User: The target is the putative HTH-type transcriptional regulator YybR: MKPNTDIICVKSLKKIMEIFGGKWSFLIMGELHDGAKRFNEMNRNLGISTKALSDALKSLEANGIITRTVYPTSPVTVEYSLTEKGRDFEQVFIEMRNWGMKWLKNDI

The starting design is an antibody Fv: VH: QVQLVQSGAEVKKPGSSVKVSCKASGGSISFQIYIISWVRQAPGQGLEWMGGIIIFFLTTNYAQKFQGRVTITADESTSTAYMELSSLRSEDTAVYYCARINARGVIIVWGQGTTVTVSS VL: DIQMTQSPSSVSTSVGDRVTITCRASQDIDDYLAWYQQKPGKAPKLLIYDADRLDSGVPSRFSGSGSGTDFTLTISTLQPEDFATYYCQQSKSKPFTFGGGTKVDIK

The predicted pose of the binder on its target:
């Protein structure tokens, strides 16, 4: 018995491509792998524009890769961290690096 | 914040080589997005950029002054970068730092430094 | 290569004084300028990046300004822990180059 899964597969593929389509997604996931960070810390560590980082974080949050947590400190502290779904990206990260080493090393 | 821990001090004779290690304390996934630079400082002198490596691709870049004498490598499985300087001379006596830089070239993390002394 | 000319090379001063250090690039480096503090026997520490952004945990008495070729580090009210050597660094083009340093000493 096989329900109509074609639309589910196409939607899943589209969602995967949305995650991979983010320019900075893999850098942000790498940065957050060692723990939660604030916006300015990530911006400092990666050296990308504030607009680029903000847009990428919104996309990753919308896709459930990261979570944004607000702490009631003075001033208010906002931290970003990987979700369980985001941490599960480790093997994908490794395989993308392996592919890039094979095919893109000379273009860099 | 992740730390960079370097190998211990070295005393070398002229004409030999030295290889300094630089281990990142974070996880191996985070290390793969690092850009590592090597910077040296002779006694009582300023800072001098030697070169660096983009860990993700293992792509190296060297200051022209050191081209042919310096080799920068990394081992992703141990989160360790290496700098090897060959044909050592007395003027290579310095503290050698590894450093994590961001995409704009800002040094955001410094290793503790490794003293290399070249003397006969 | 972009040369970084830092002045003064040293300054003898007292706690509470205002200290101003300048750095001049031989070419336009936009805001690709960082400031580092180094104490004897220690690695340098990032103070300011992108010419005017304080690193996390750096006291607000430190400030940076400038763009293009002329840059300034200011310590508004010097504290005992601020006696150190300060370096500017450009990262607009490789090789990345540093100023010659400014030693801030107790008078």
């Amino acid at each position: 018995m096989k329900p109509n899964t074609d639309i589910i597969c196409v939607k899943s593929l589209k969602k995967i491509m949305e995650i991979f389509g983010g320019k900075w997604s893999f850098l942000i996931m790498g940065e957050l792998h060692d723990g939660a960070k604030r916006f300015n810390e990530m911006n400092r560590n990666l050296g990308i524009s504030t607009k680029a980082l903000s847009d990428a974080l919104k996309s990753l949050e919308a896709n459930g890769i990261i979570t944004r947590t607000v702490y009631p400190t003075s001033p208010v502290t906002v931290e970003y961290s990987l979700t369980e779904k985001g941490r599960d990206f480790e093997q994908v990260f490794i395989e993308m690096r392996n592919w890039g080493m094979k095919w893109l090393k000379n273009d860099i | 914040q992740v730390q960079l821990v370097q190998s211990g001090a070295e005393v070398k004779k002229p004409g030999s080589s030295v290889k300094v290690s630089c281990k990142a304390s974070g996880g191996s996934i985070s290390f793969q997005i690092y850009i590592i630079s090597w910077v040296r400082q002779a006694p009582g002198q300023g800072l001098e950029w030697m070169g660096g490596i983009i860990i993700f691709f293992l792509t190296t870049n060297y200051a022209q002054k050191f081209q042919g004498r310096v080799t920068i490598t990394a081992d992703e499985s141990t989160s360790t970068a290496y700098m090897e300087l060959s044909s050592l001379r007395s003027e290579d006596t310095a503290v050698y730092y590894c450093a994590r830089i961001n995409a704009r070239g800002v040094i955001i993390v410094w290793g503790q430094g490794t003293t290399v002394t070249v003397s006969s | 290569d972009i040369q970084m000319t830092q002045s003064p090379s040293s300054v003898s001063t007292s706690v509470g004084d205002r200290v101003t250090i300048t750095c001049r690039a031989s070419q336009d480096i936009d805001d690709y300028l960082a400031w580092y503090q180094q104490k004897p026997g220690k690695a340098p520490k990032l103070l300011i990046y992108d010419a005017d952004r304080l690193d996390s945990g750096v006291p607000s008495r430190f400030s940076g300004s400038g763009s293009g070729t002329d840059f300034t580090l200011t310590i508004s009210t010097l504290q005992p822990e601020d006696f150190a050597t300060y370096y500017c660094q450009q990262s607009k083009s490789k090789p990345f180059t540093f100023g010659g340093g400014t030693k801030v000493d107790i008078k």

How does it sit?

Advisor: Every structure and change in binding here is a prediction, not a measurement. Numbering is sequential along each chain; binder residues are marked heavy or light, and all others are the target's.

Heavy CDR1 lies against helical residues including Gly30, His33 and Phe93, while heavy CDR2 meets Arg97 and Met101. Heavy CDR3 follows Arg44 to Gly47, where a helix ends, and the light chain joins it at Arg44.

User: Up, down, or flat: binding after heavy S30T+R100L?

Advisor: Heavy Ser30 hydrogen-bonds to Asp34 and the Gly30 backbone, and heavy Arg100 forms a salt bridge with Glu31. Predicted binding is down. Threonine keeps only the Asp34 bond, leucine finds no steady partner, and the pose shifts. Either lost polar contact could be responsible. The start remains the incumbent, the best design so far.

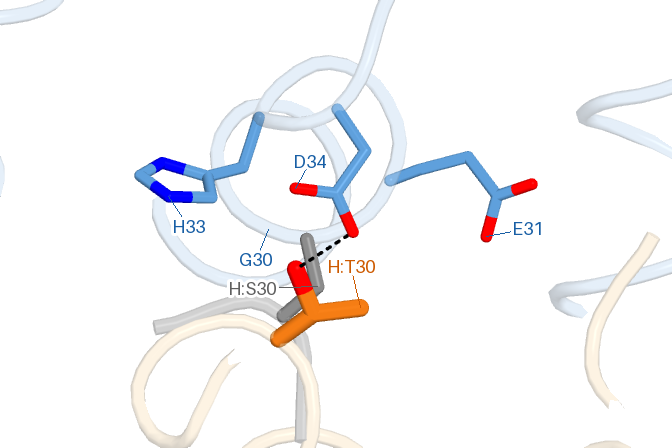
Heavy S30T near Gly30, Glu31 and Asp34, with the old side chain gray, the new one orange and target residues blue. These views use one predicted model apiece and draw its polar contacts as dashes; the discussion ignores those that don't recur across predictions.

User: Does heavy I108A + light R53H reduce affinity for the target?

Advisor: Heavy Ile108 rests against Arg44 and Asn45, its backbone bonding to Arg44, while light Arg53 hydrogen-bonds to Asn43. Yes, predicted affinity falls sharply. No reliable pose emerges, so it is only an inference that the shorter side chains leave this patch unsupported.

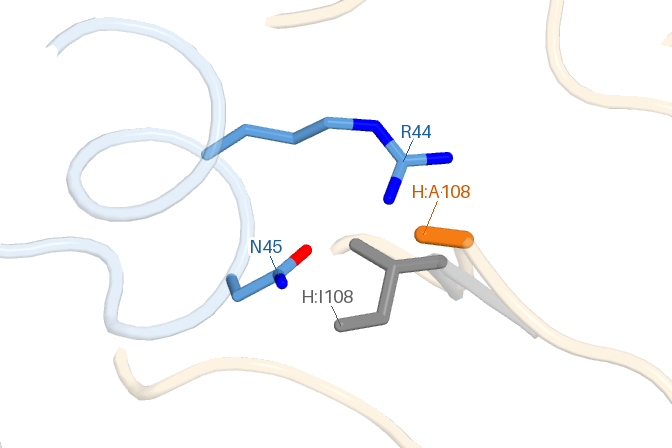
Heavy I108A, overlaid on the earlier pose, beside Arg44 and Asn45.

User: Describe how heavy I55W+R104H binds compared with the incumbent.

Advisor: Heavy Ile55 bonds through its backbone to Arg97, and heavy Arg104 lies against Gly47. The variant is predicted to bind far more weakly and cannot be placed with confidence. Tryptophan's bulk may disturb its loop, but no contacts show which mutation matters.

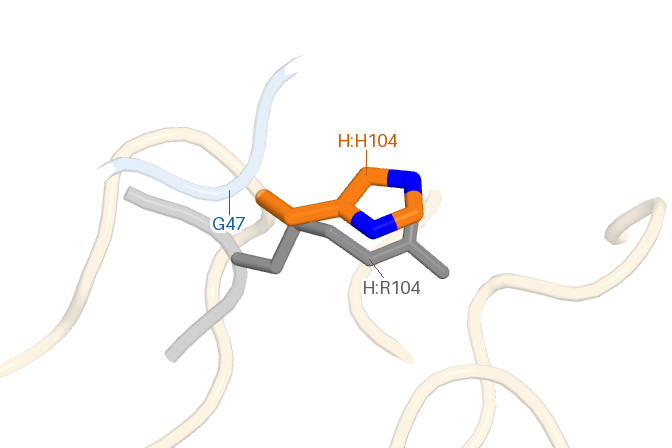
Heavy R104H beside Gly47.

User: Does the light D55Y variant lose affinity?

Advisor: Light Asp55 sits against Arg44 in a salt bridge. Yes, a large loss is predicted, with no dependable pose. This lone mutation suggests that Arg44 needs its compact, negative partner, which a bulky neutral ring cannot replace.

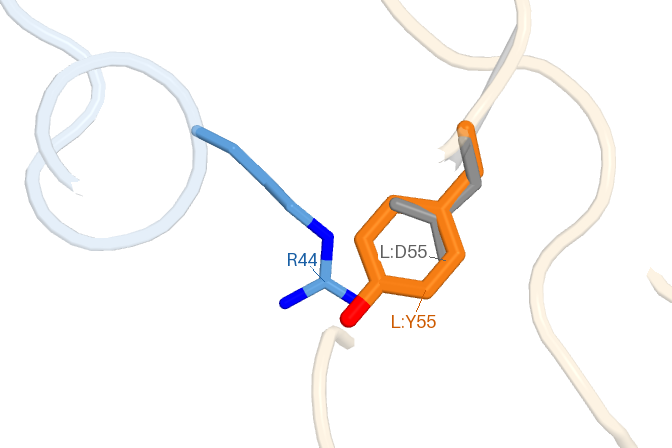
Light D55Y, overlaid on the earlier pose, beside Arg44.

User: How does heavy I29W+A103L stack up against the incumbent?

Advisor: Heavy Ile29 touches His33, Glu90, Phe93 and Ile94; heavy Ala103 shares a backbone hydrogen bond with Leu46. The variant is ahead on predicted binding and becomes the incumbent. Tryptophan trades Ile94 for Met29 and Gly30, while leucine keeps the backbone bond and reaches Trp24. Extra buried nonpolar surface, at either site or both, probably outweighs heavy Ser30 losing its Gly30 bond.

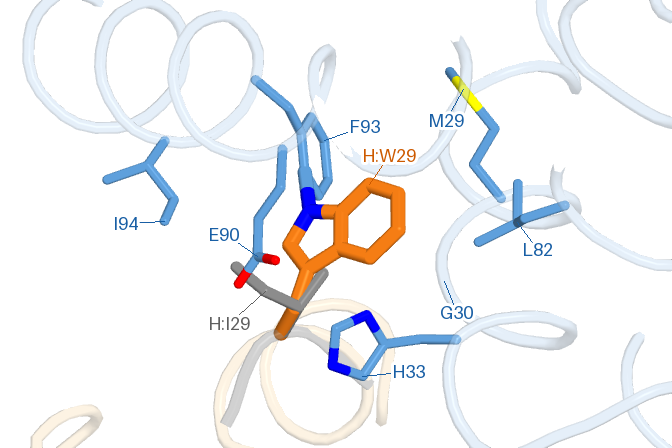
Heavy I29W among Met29, Gly30, His33, Glu90 and Phe93.

User: Is binding up, down, or flat after heavy F57Y?

Advisor: Heavy Phe57 leans on the target's Ile108. Predicted binding is flat, so phenylalanine stays. Tyrosine makes the same contact, and its hydroxyl apparently adds nothing here.

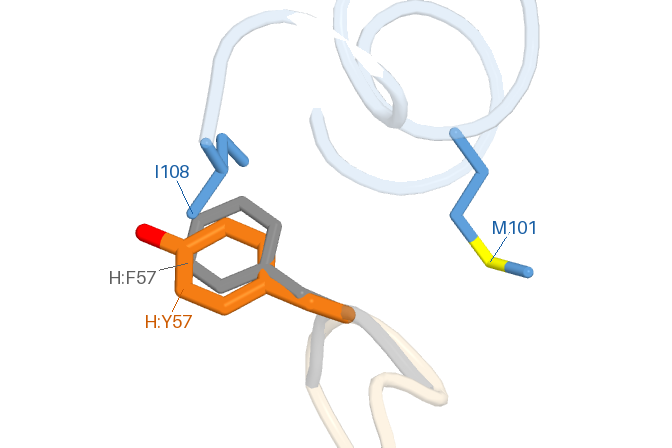
Heavy F57Y near the target's Met101 and Ile108.

User: Does heavy I55A reduce affinity?

Advisor: In the incumbent, heavy Ile55 only grazes Arg97. No, predicted affinity is about unchanged, and the mutation is not kept. Alanine grazes Arg97 too, suggesting that the isoleucine side chain contributes little.

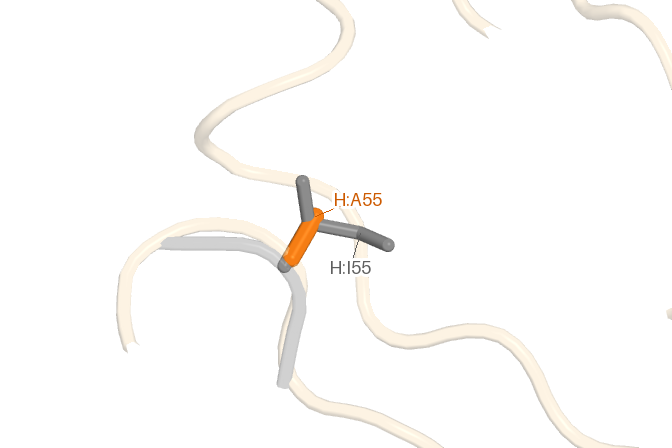
Heavy I55A, with no target residue close enough to draw.

User: Describe how heavy I33M+T59E binds relative to the incumbent.

Advisor: Heavy Ile33 contacts Leu27, Gly30 and Glu31, and heavy Thr59 touches the target's Ile108. Modelled binding is weaker. Methionine keeps Leu27 but otherwise moves to Phe26 and Phe93, and glutamate has no lasting contact. Heavy Ser30 regains its Gly30 bond, but heavy Leu58 leaves Met101. The flexible methionine may fit less snugly, or the new charge may unsettle heavy CDR2.

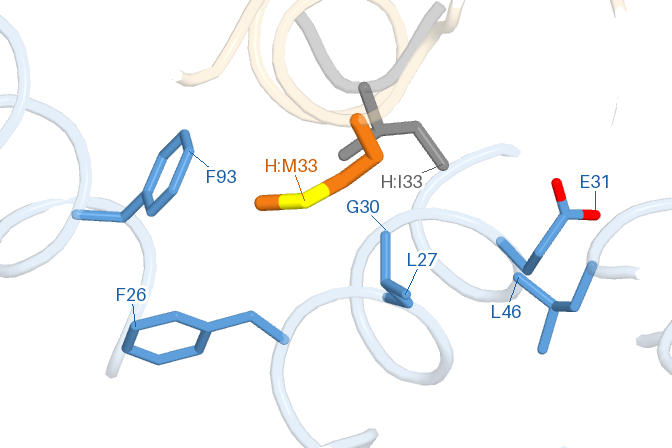
Heavy I33M among Phe26, Leu27, Gly30, Glu31 and Phe93.

User: Does heavy L58M+I108R lose affinity?

Advisor: Heavy Leu58 touches Met101, and heavy Ile108 lies against Arg44 and Asn45. Yes, much of the predicted affinity is lost, and the pose is uncertain. A positive charge beside Arg44 is a plausible cause, although the methionine's effect cannot be separated.

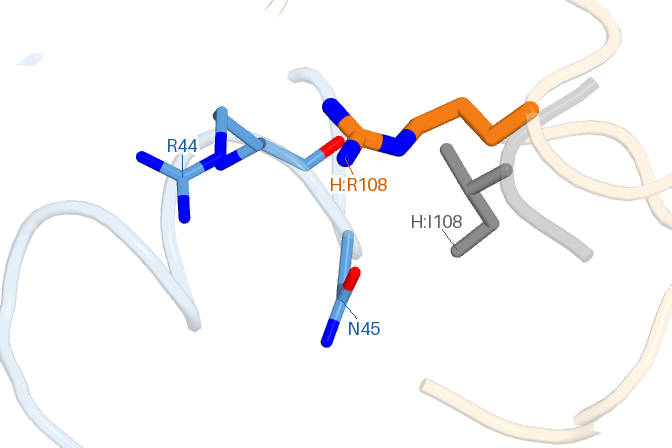
Heavy I108R beside Arg44 and Asn45.

User: How does heavy F57Y + light Y49P stack up against the incumbent?

Advisor: Heavy Phe57 meets the target's Ile108, and light Tyr49, in the framework, flanks Arg44. The variant falls behind on predicted binding. The new tyrosine keeps its contact, but proline lets go of Arg44. Hydrogen bonds from light Arg53 to Asn43 and heavy Phe56 to Arg97 also disappear. Since heavy F57Y alone is neutral on this incumbent, proline is the likely cause, removing a ring that supports the arginine.

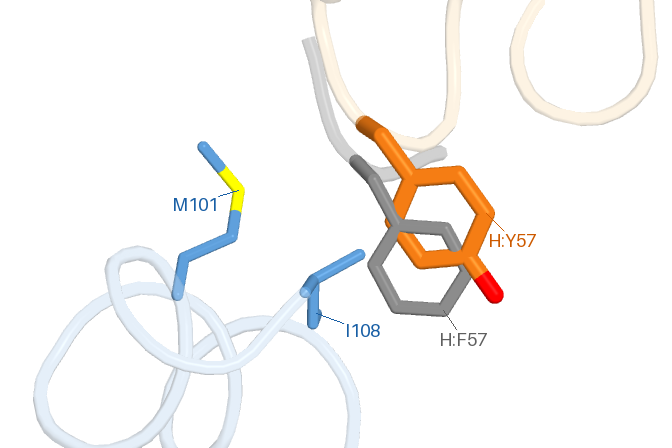
Heavy F57Y beside the target's Met101 and Ile108.

User: Up, down, or flat: binding after heavy Q32L?

Advisor: Heavy Gln32 rests on Arg97. Predicted binding is up, making this the incumbent. Leucine keeps Arg97 and adds Phe93, while heavy Phe57 gains Gly100 and Met101. A nonpolar side chain probably suits the aromatic ring and the arginine's hydrocarbon stem better than an amide does.

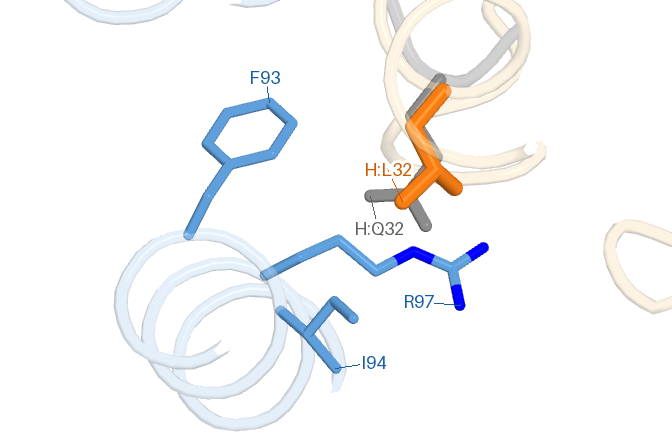
Heavy Q32L near Phe93, Ile94 and Arg97.

User: Does heavy R100N+R104K reduce affinity?

Advisor: Heavy Arg100 pairs with Glu31 and bonds to the Asn45 backbone; heavy Arg104 touches Gly47. Yes, computed affinity drops. Lysine preserves the Gly47 contact, but asparagine holds neither partner. Heavy CDR1 also rearranges, gaining Phe26 contacts while heavy Leu32 loses Phe93. Both trials that remove the Glu31 salt bridge fare worse, which suggests it matters, though neither isolates it.

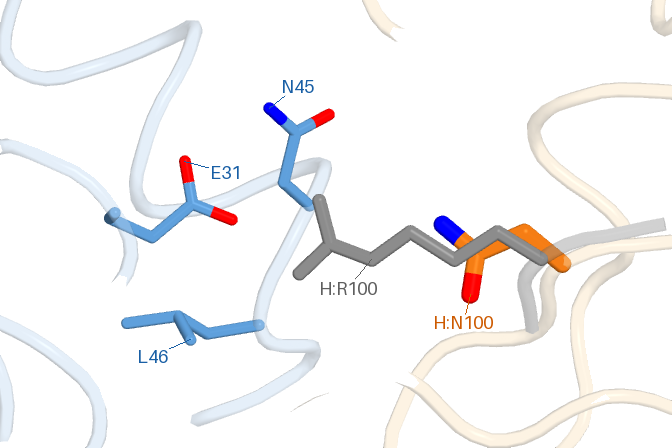
Heavy R100N near Glu31, Asn45 and Leu46.

User: Describe how heavy G27L+L32I binds compared with the incumbent.

Advisor: Heavy Gly27 bonds through its backbone to Asp34, and heavy Leu32 covers Phe93 and Arg97. The variant is expected to bind more weakly. Heavy Leu27 keeps the bond and adds packing against His33 and Asp34, while isoleucine swaps Phe93 for Phe26, and heavy Ser28 loses a hydrogen bond to Glu90. Losing glycine's flexibility or branching nearer the backbone could each distort the loop.

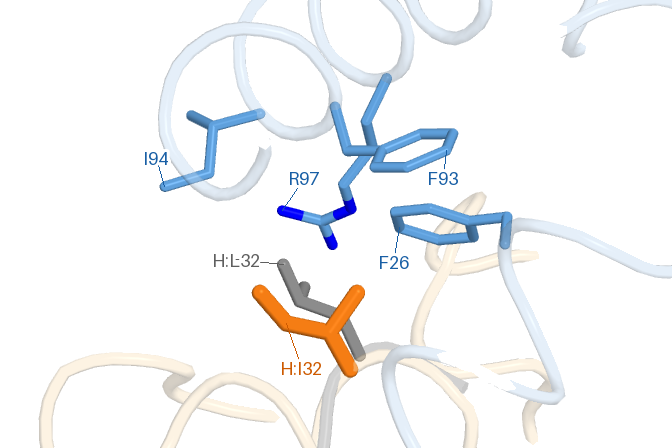
Heavy L32I among Phe26, Phe93, Ile94 and Arg97.

User: Does heavy S30Y + light D55Y lose affinity?

Advisor: Heavy Ser30 hydrogen-bonds to Asp34, and light Asp55 pairs with Arg44. Yes, the predicted loss is large, and no trustworthy pose results. Light D55Y does this by itself, so the trial says little about tyrosine at heavy position 30.

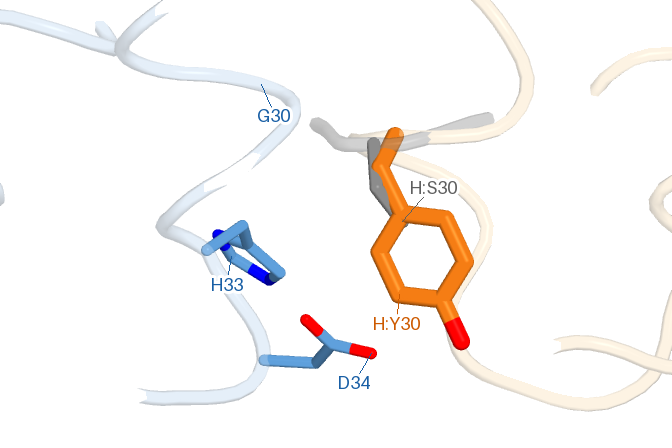
Heavy S30Y near Gly30, His33 and Asp34.

User: How does heavy L58R+N102Q stack up against the incumbent?

Advisor: Heavy Leu58 contacts Met101; heavy Asn102 bonds to the Arg44 backbone and touches Leu46 and Gly47. It is behind on modelled binding. Glutamine reproduces asparagine's contacts. The new arginine still reaches Met101 but brings positive charge close to Arg97, and heavy Leu32 loses both Phe93 and Arg97. Repulsion seems the likelier explanation, though the mutations are not separated.

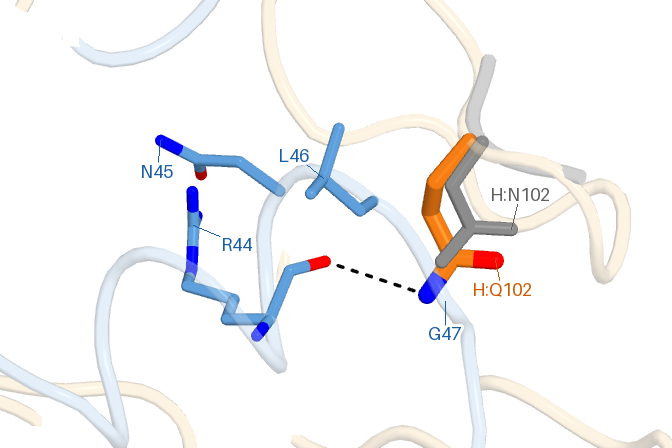
Heavy N102Q beside Arg44, Asn45, Leu46 and Gly47.

User: Up, down, or flat: binding after heavy G26S+F57Y?

Advisor: Heavy Gly26 just brushes Asp34, and heavy Phe57 lies on the target's Gly100, Met101 and Ile108. Predicted binding is up, and the variant becomes the incumbent. Serine still only brushes Asp34. Tyrosine hydrogen-bonds to the Gly100 backbone and exchanges the target's Ile108 for Lys105, which it also bonds through its own backbone. Heavy Ser30 regains its Gly30 bond, and heavy Leu103 settles against Leu46.

Heavy F57Y alone is neutral on an earlier incumbent, so heavy Q32L may have positioned the ring to use a hydroxyl, or the serine may help indirectly.

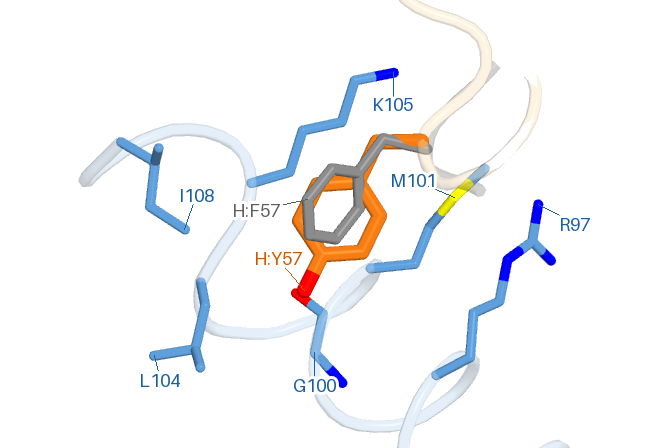
Heavy F57Y among the target's Gly100, Met101, Lys105 and Ile108.

User: Which design is best overall?

Advisor: Heavy G26S+I29W+Q32L+F57Y+A103L, with the light chain unchanged, is predicted to bind far better than the start, and its modelled interface is confident: VH: QVQLVQSGAEVKKPGSSVKVSCKASSGSWSFLIYIISWVRQAPGQGLEWMGGIIIFYLTTNYAQKFQGRVTITADESTSTAYMELSSLRSEDTAVYYCARINLRGVIIVWGQGTTVTVSS VL: DIQMTQSPSSVSTSVGDRVTITCRASQDIDDYLAWYQQKPGKAPKLLIYDADRLDSGVPSRFSGSGSGTDFTLTISTLQPEDFATYYCQQSKSKPFTFGGGTKVDIK

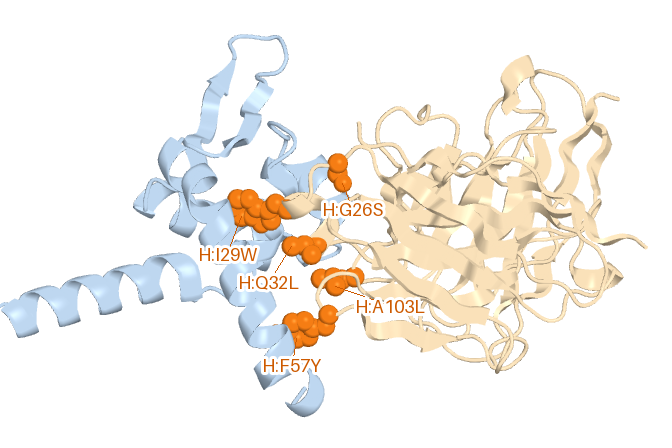
The final complex, with the target pale blue, the binder pale orange and side chains that differ from the start as orange spheres.

User: What does this target want from a binder?

Advisor: The predictions favor nonpolar packing around Phe93, with leucine at heavy position 32 as the one isolated gain. They also favor a large aromatic at heavy 29 together with leucine at heavy 103, which reaches Trp24. Tyrosine at heavy 57 suits Gly100 and Lys105, though only in some settings.

They favor keeping Arg44 enclosed by an acid at light 55, an aromatic at light 49 and probably a branched hydrophobe at heavy 108. On the weaker evidence of paired mutations, they favor retaining heavy Arg100 for Glu31, heavy Ser30 for Gly30 and Asp34, and heavy Ile33 and Leu58 for packing. The changes they disfavor are stripping Arg44 of its partners and, probably, placing positive charge beside Arg44 or Arg97.